# Designing a minibinder for a Pandoraea DUF4936 protein

The target is a DUF4936 domain-containing protein from Pandoraea.

Target sequence: MAAMHCYVYYRVAGAQASAARALVDALFQRMAAGSSATPRLQIRCDPVTGEHDGATSDATWMELYPDVSPGFVEQLEQQAAQLGLTQLLEGGRHVECFCDAPPCA

Starting binder sequence: GRLSERKLRNLRAALDEAREVEKKGRFSEEDRRVARAIKMLYEAYKEDEDEEARELAKEMKEVYEKILRKMRRQQ

Modelled complex:
Amino acid sequence: MAAMHCYVYYRVAGAQASAARALVDALFQRMAAGSSATPRLQIRCDPVTGEHDGATSDATWMELYPDVSPGFVEQLEQQAAQLGLTQLLEGGRHVECFCDAPPCA
Amino acid sequence: GRLSERKLRNLRAALDEAREVEKKGRFSEEDRRVARAIKMLYEAYKEDEDEEARELAKEMKEVYEKILRKMRRQQ
Repeated sequence: MAAMHCYVYYRVAGAQASAARALVDALFQRMAAGSSATPRLQIRCDPVTGEHDGATSDATWMELYPDVSPGFVEQLEQQAAQLGLTQLLEGGRHVECFCDAPPCA
Repeated sequence: GRLSERKLRNLRAALDEAREVEKKGRFSEEDRRVARAIKMLYEAYKEDEDEEARELAKEMKEVYEKILRKMRRQQ
């Protein structure tokens, strides 16, 4: 069975960054229970300079959930809503899941 | 460890932002979101395994209640 990876991205206002980070940490703790894969949080960066969005401006964040099972996203978004993270973020959480492409031949 | 230190640093930063909101005499919509955020952090961390995180959560609740009281007096 091909591994599935889920990516959740959204805009975070600079003034909310500390609170959003602490809520994402709580979300990761809830989702990592019994899991072998460690979720990661990433911030969009400039591909030329390597610099990420700054603390004084809105930033794009991405949560990475490697190697998850079907049904994971429903549980994830339920927990994000229970923590209030969904309400904190004005633009909403965007979720996309990908599997490894099958090898050729 | 390092994960515990990062967790506490983020909680302290969020609490500091809320304390700055508490000092204000008027509350913007952004300030109201900050106040709601520390209430959410209290609920998330009030029973955390780390005692220091639980204490920070208690402080967040206290700050939230002070902000809420000021909002009610101004409405």

All structures and binding outcomes described here are computed predictions rather than measurements.

## The helices facing target Gln16, Ala19 and Asp25

Does p.Val34Phe, in binder helix 2, leave binding better or worse than at the start? Far better, by prediction. The starting design cannot be placed reliably on the target, whereas Phe34 rests against target Gln16 and Ala19 and makes a backbone hydrogen bond to Gln16. The broad ring plausibly covers a surface that valine cannot reach. The change is kept.

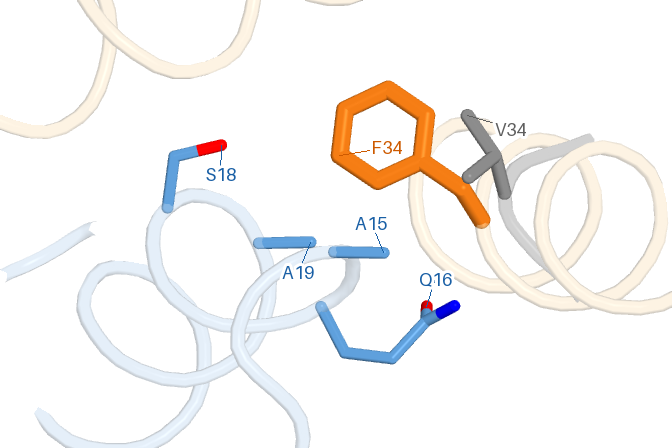
The p.Val34Phe change, with the old side chain gray, the new one orange, and target Ala15, Gln16, Ser18 and Ala19 blue. These views use one predicted model apiece and draw its polar contacts as dashes; the text counts only contacts that most of the models share.

Is p.Phe34Met positive, negative or null for affinity? Strongly negative, the prediction says, against the best design so far. Methionine only grazes target Ala15 and Gln16, and the backbone hydrogen bond disappears. Contacts shift elsewhere too, but a flexible chain seems a poor substitute for the flat ring. Phe34 stays.

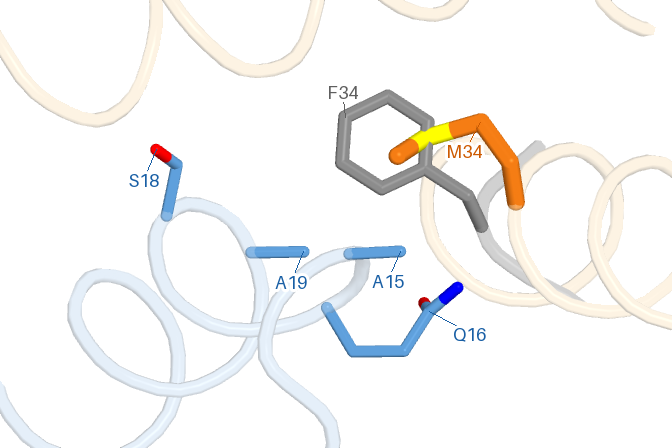
The p.Phe34Met change beside target Ala15, Gln16, Ser18 and Ala19.

What does p.Asn10Tyr, in binder helix 1, do to target engagement? Predicted engagement is far weaker. Asn10 lies against target Arg21 and hydrogen-bonds to target Asp25, while the variant has no dependable placement. Tyrosine may be too bulky for this polar site, and Asn10 stays.

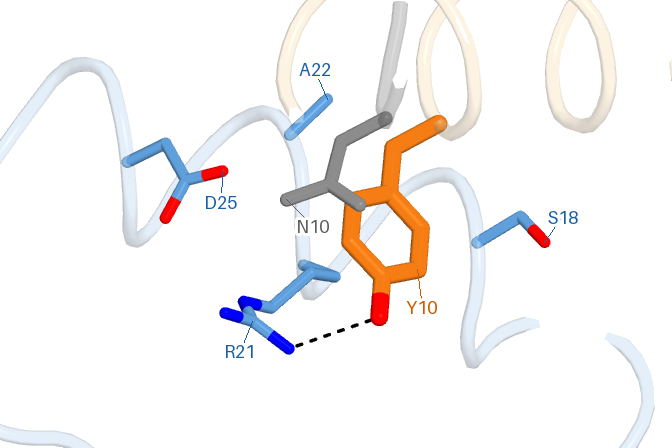
The p.Asn10Tyr change near target Arg21, Ala22 and Asp25.

Is p.Phe34Ser a gain, a loss or neutral for binding? A predicted loss. Serine hydrogen-bonds to target Gln16 but gives up the ring's packing there and at target Ala19. A polar contact apparently cannot replace that coverage, so Phe34 remains.

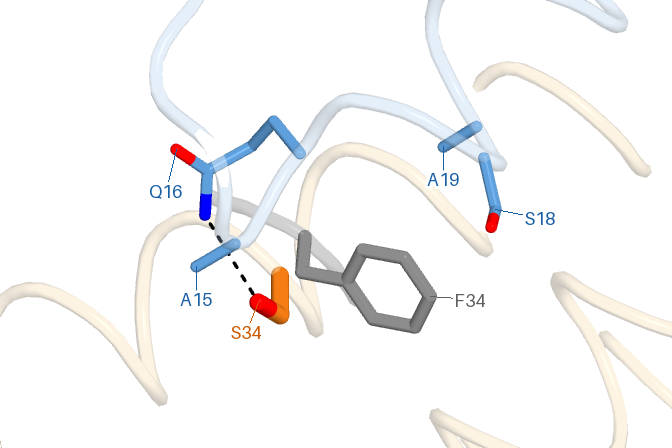
The p.Phe34Ser change beside target Gln16 and Ala19.

## The binder's acidic side chains

Does p.Glu30Arg, in helix 2, improve complementarity with the target? No, modelled binding worsens greatly. Arginine keeps the backbone hydrogen bond to target Gln16, moves from target Ala15 to Ala13, and forms salt bridges with target Asp58 and Glu90. Among other shifts, binder Lys7 and Glu17 lose their hydrogen bonds to the target, so reaching the new partners may disturb the wider fit. The change is dropped.

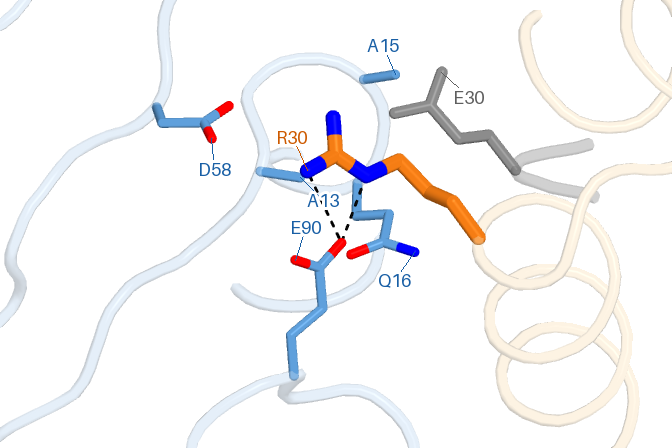
The p.Glu30Arg change with target Ala13, Gln16, Asp58 and Glu90.

With p.Asp48Ser in its loop, does the binder hold the target more or less tightly than the best design so far? Far less tightly, as computed. Asp48 hydrogen-bonds to target Gln29, and with serine the binder's position becomes uncertain. The shorter, neutral side chain may be unable to sustain that bond. Asp48 stays.

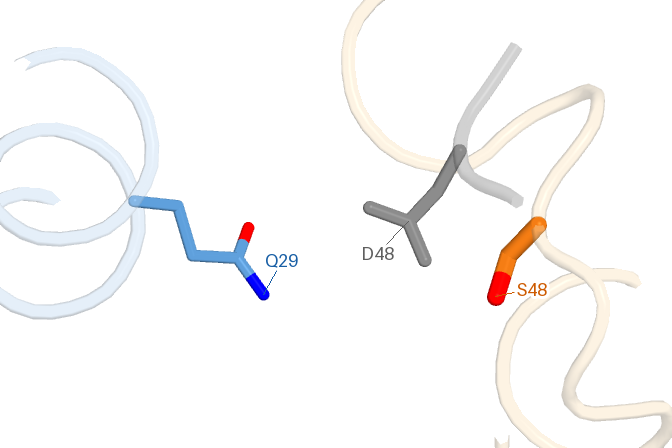
The p.Asp48Ser change beside target Gln29.

Is p.Glu30Ser positive, negative or null for affinity? Positive, according to the prediction. Serine gives up glutamate's contact with target Ala15, but keeps the backbone hydrogen bond to target Gln16 and adds a side-chain bond to it. A short hydroxyl group seems well suited to this nearby amide. Ser30 joins Phe34 in the best design so far.

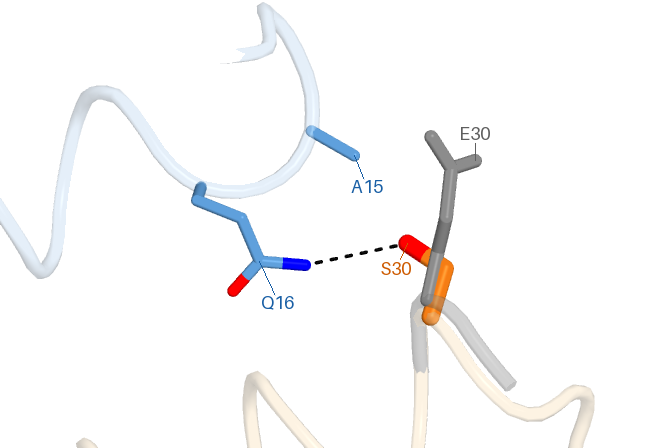
The p.Glu30Ser change beside target Ala15 and Gln16.

How does p.Glu17Leu, in helix 1, affect engagement? Much weaker engagement is expected. Glu17 hydrogen-bonds to target Ser18, which leucine's side chain cannot do. That may explain why no convincing bound arrangement emerges. Glu17 is retained.

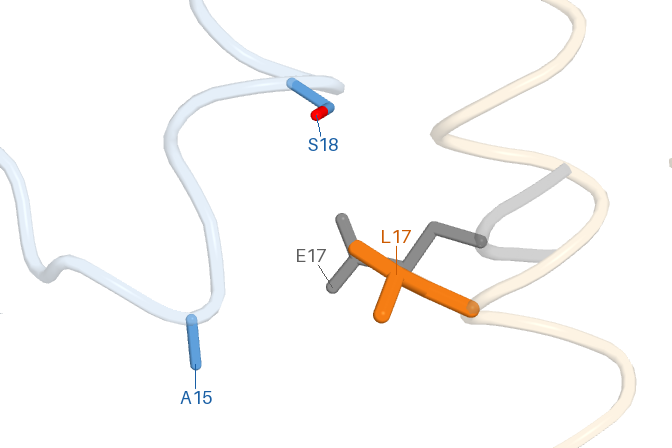
The p.Glu17Leu change near target Ala15 and Ser18.

## Helix 2 near target Leu83

Is p.Met40Thr a gain, a loss or neutral? A loss in computed binding. Methionine lies against target Gly84, whereas threonine meets target Leu83. The shorter, more polar residue may cover this patch less well, although the contacts alone do not settle the cause. Met40 stays.

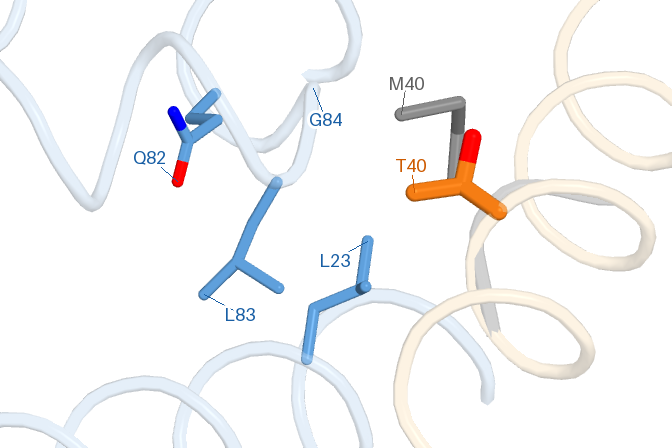
The p.Met40Thr change with target Leu23, Leu83 and Gly84.

Does p.Ala44Leu improve the fit? No, predicted binding worsens. Alanine only brushes target Ala26, Arg30 and Leu83, and leucine makes firmer contact with Leu83. Helix 1 gains some packing too, but hydrogen bonds from binder Lys7 to target Gln29 and from binder Phe34 to target Gln16 vanish. Leucine's shape may nudge the binder out of alignment. The change is discarded.

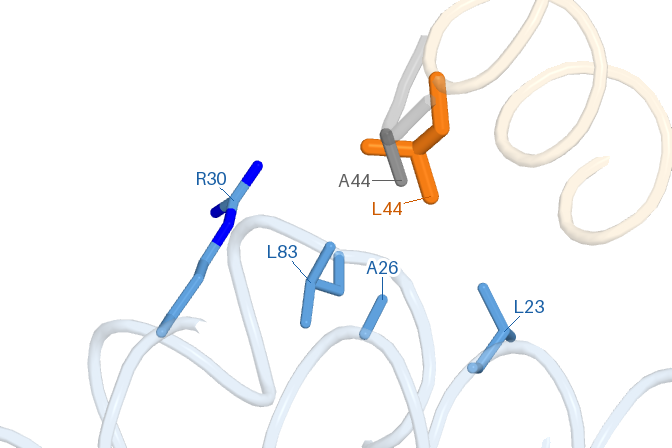
The p.Ala44Leu change near target Ala26, Arg30 and Leu83.

## Across both binder helices and the loop

Does p.Arg6Pro/p.Ala14Pro/p.Asp48Leu leave binding better or worse? Far worse in the prediction, with no reliable placement. Beforehand, binder Arg6 sits near the like charge of target Arg21, Ala14 rests on target Ser18, and Asp48 bonds to target Gln29. Prolines could disrupt helix 1, and leucine removes a polar group, but this round cannot separate their effects. None is kept.

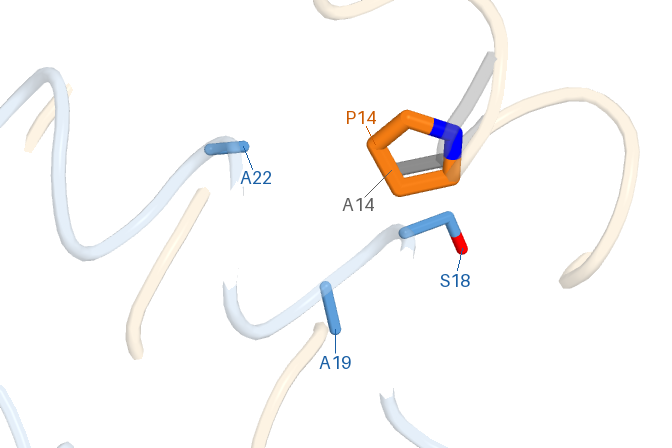
The p.Ala14Pro change, overlaid on the earlier design's pose, with target Ser18, Ala19 and Ala22.

With binder Ser30 in place, is p.Phe34Met positive, negative or null? Negative for predicted affinity. The backbone hydrogen bond to target Gln16 and close contact with target Ala19 give way to glancing touches. This again suggests that the ring's shape matters beyond hydrophobicity alone. Phe34 stays.

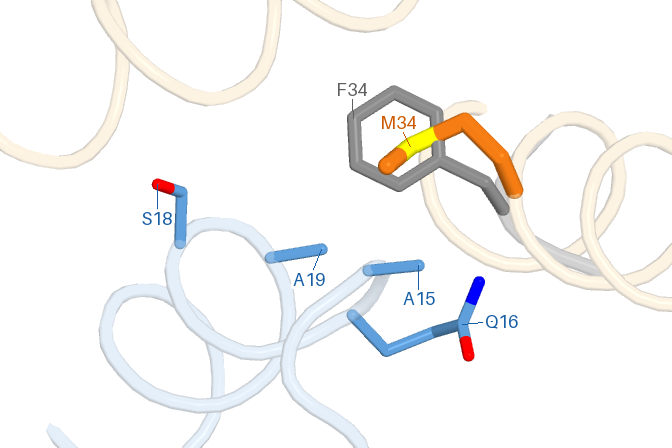
The p.Phe34Met change with target Ala15, Gln16 and Ala19.

What does p.Lys7Phe/p.Ala13Ser/p.Ala14Leu mean for engagement? It is modelled as far weaker, and the variant finds no trustworthy position. In the best design so far, Lys7 hydrogen-bonds to target Gln29, while binder Ala13 skims target Ser18 and binder Ala14 sits against it. Added bulk may crowd helix 1 against the target, though no single change can be blamed. All are dropped.

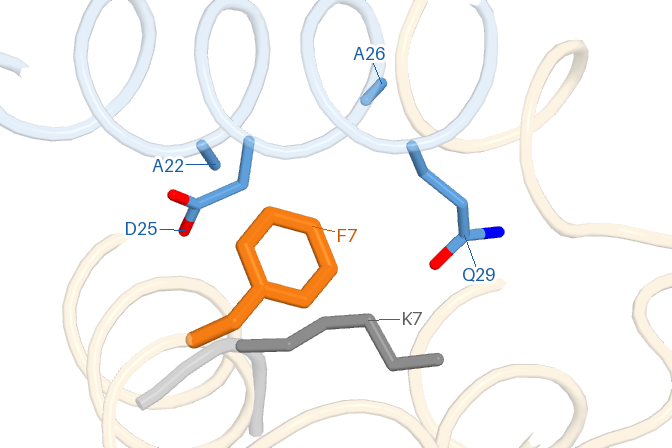
The p.Lys7Phe change, overlaid on the earlier design's pose, with target Asp25, Ala26 and Gln29.

Is p.Lys7Ala/p.Arg33Lys/p.Ala44Ile a gain, a loss or neutral? A predicted gain in binding. Binder position 7 trades its hydrogen bond to target Gln29 for packing against target Asp25. Lys33 preserves arginine's contacts with target Gln16, Leu88 and Glu90, but loses the bond to target Leu89's backbone. Ile44 nestles against target Ala26 and Leu83, which alanine hardly reaches.

Isoleucine's branching may suit this nonpolar patch better than leucine's, but the credit cannot be assigned from this round. Although binder Met40, Leu41 and Tyr45 shed some contacts, all three changes are carried forward.

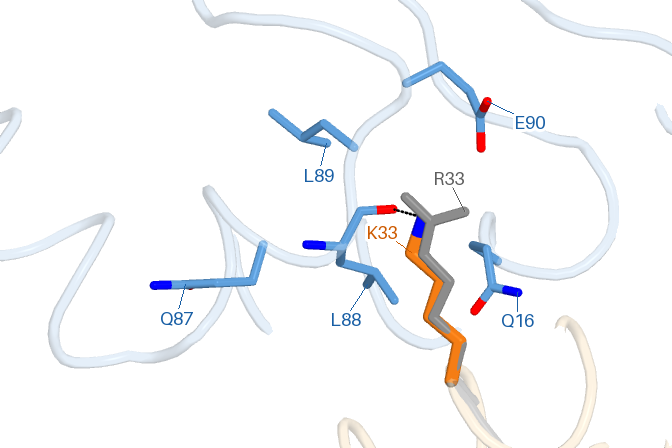
The p.Arg33Lys change with target Gln16, Leu88, Leu89 and Glu90.

Does p.Ala14Leu/p.Met40Phe/p.Tyr45Ile improve complementarity? No, predicted binding is far worse, and the bound arrangement is unresolved. Beforehand, Ala14 meets target Ser18, Met40 meets target Leu83, and Tyr45 hydrogen-bonds to target Gln29. Crowding or the missing hydroxyl could be responsible. None of these changes is kept.

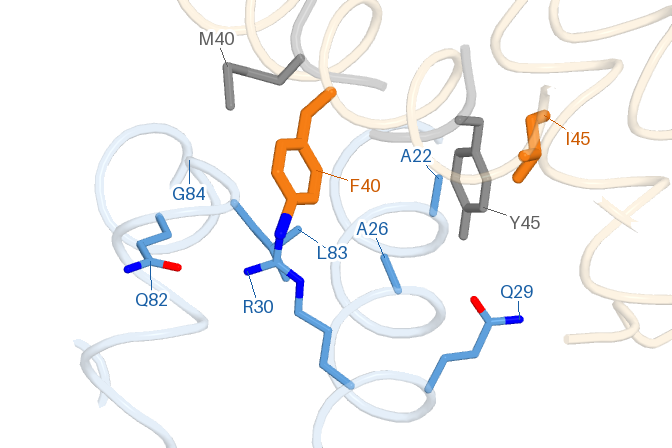
The p.Met40Phe/p.Tyr45Ile changes with target Ala26, Gln29, Leu83 and Gly84.

Does p.Lys33Arg leave binding stronger or weaker than in the best design so far? Neither; expected binding is about equal. Both residues lie along target Gln16 and Leu88 and form a salt bridge with target Glu90, although arginine here lacks the hydrogen bond to Leu88's backbone. The gain in the round that introduces Lys33 therefore probably comes from binder position 7, position 44 or both. Lys33 stays.

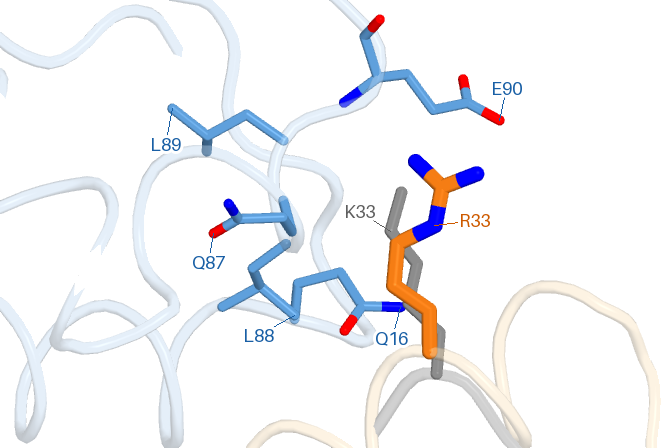
The p.Lys33Arg change with target Gln16, Leu88 and Glu90.

Is p.Arg6His positive, negative or null for affinity? Null, most likely, as the predictions are about equal. Arg6 forms a salt bridge with target Asp25 but lies close to the positive target Arg21, while histidine merely grazes Asp25. Losing an attraction and a repulsion together may cancel out. Arg6 stays.

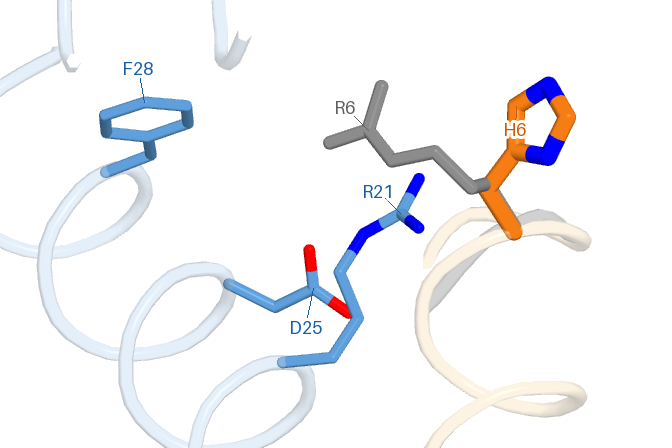
The p.Arg6His change near target Arg21, Asp25 and Phe28.

## The whole interface

The best design overall carries p.Lys7Ala/p.Glu30Ser/p.Arg33Lys/p.Val34Phe/p.Ala44Ile. It is predicted to bind far better than the start, with a confidently modelled interface.

Final binder sequence: GRLSERALRNLRAALDEAREVEKKGRFSESDRKFARAIKMLYEIYKEDEDEEARELAKEMKEVYEKILRKMRRQQ

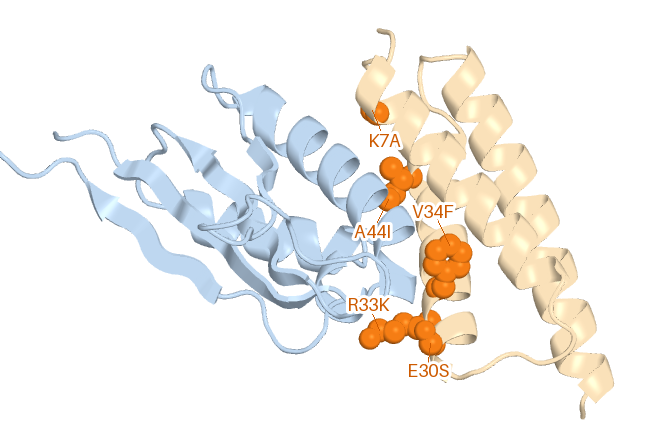
The final complex, with the target pale blue, the binder pale orange, and side chains that differ from the start as orange spheres.

On binder helix 2, the predictions favor an aromatic ring at position 34 against target Gln16 and Ala19, a small hydrogen-bonding residue at 30, and either lysine or arginine at 33 beside target Glu90. Binder Ala37, Met40, Leu41 and Ile44 provide a nonpolar face for target Ala22, Leu23, Ala26, Leu83 and Leu88, although Ile44, like Ala7, is supported only in combination.

Elsewhere they favor polar partners: Asn10 for target Asp25, Glu17 for target Ser18, and Asp48 in the loop, even though Tyr45 supplies the final design's bond to target Gln29. Keeping binder position 14 small and helix 1 free of proline looks prudent, on evidence from combined changes only.

The predictions disfavor methionine or serine at binder position 34, arginine at 30, threonine at 40, leucine at 44, and bulky or nonpolar replacements for the polar partners. A new local contact, even a salt bridge, is no assurance of a better fit across the interface.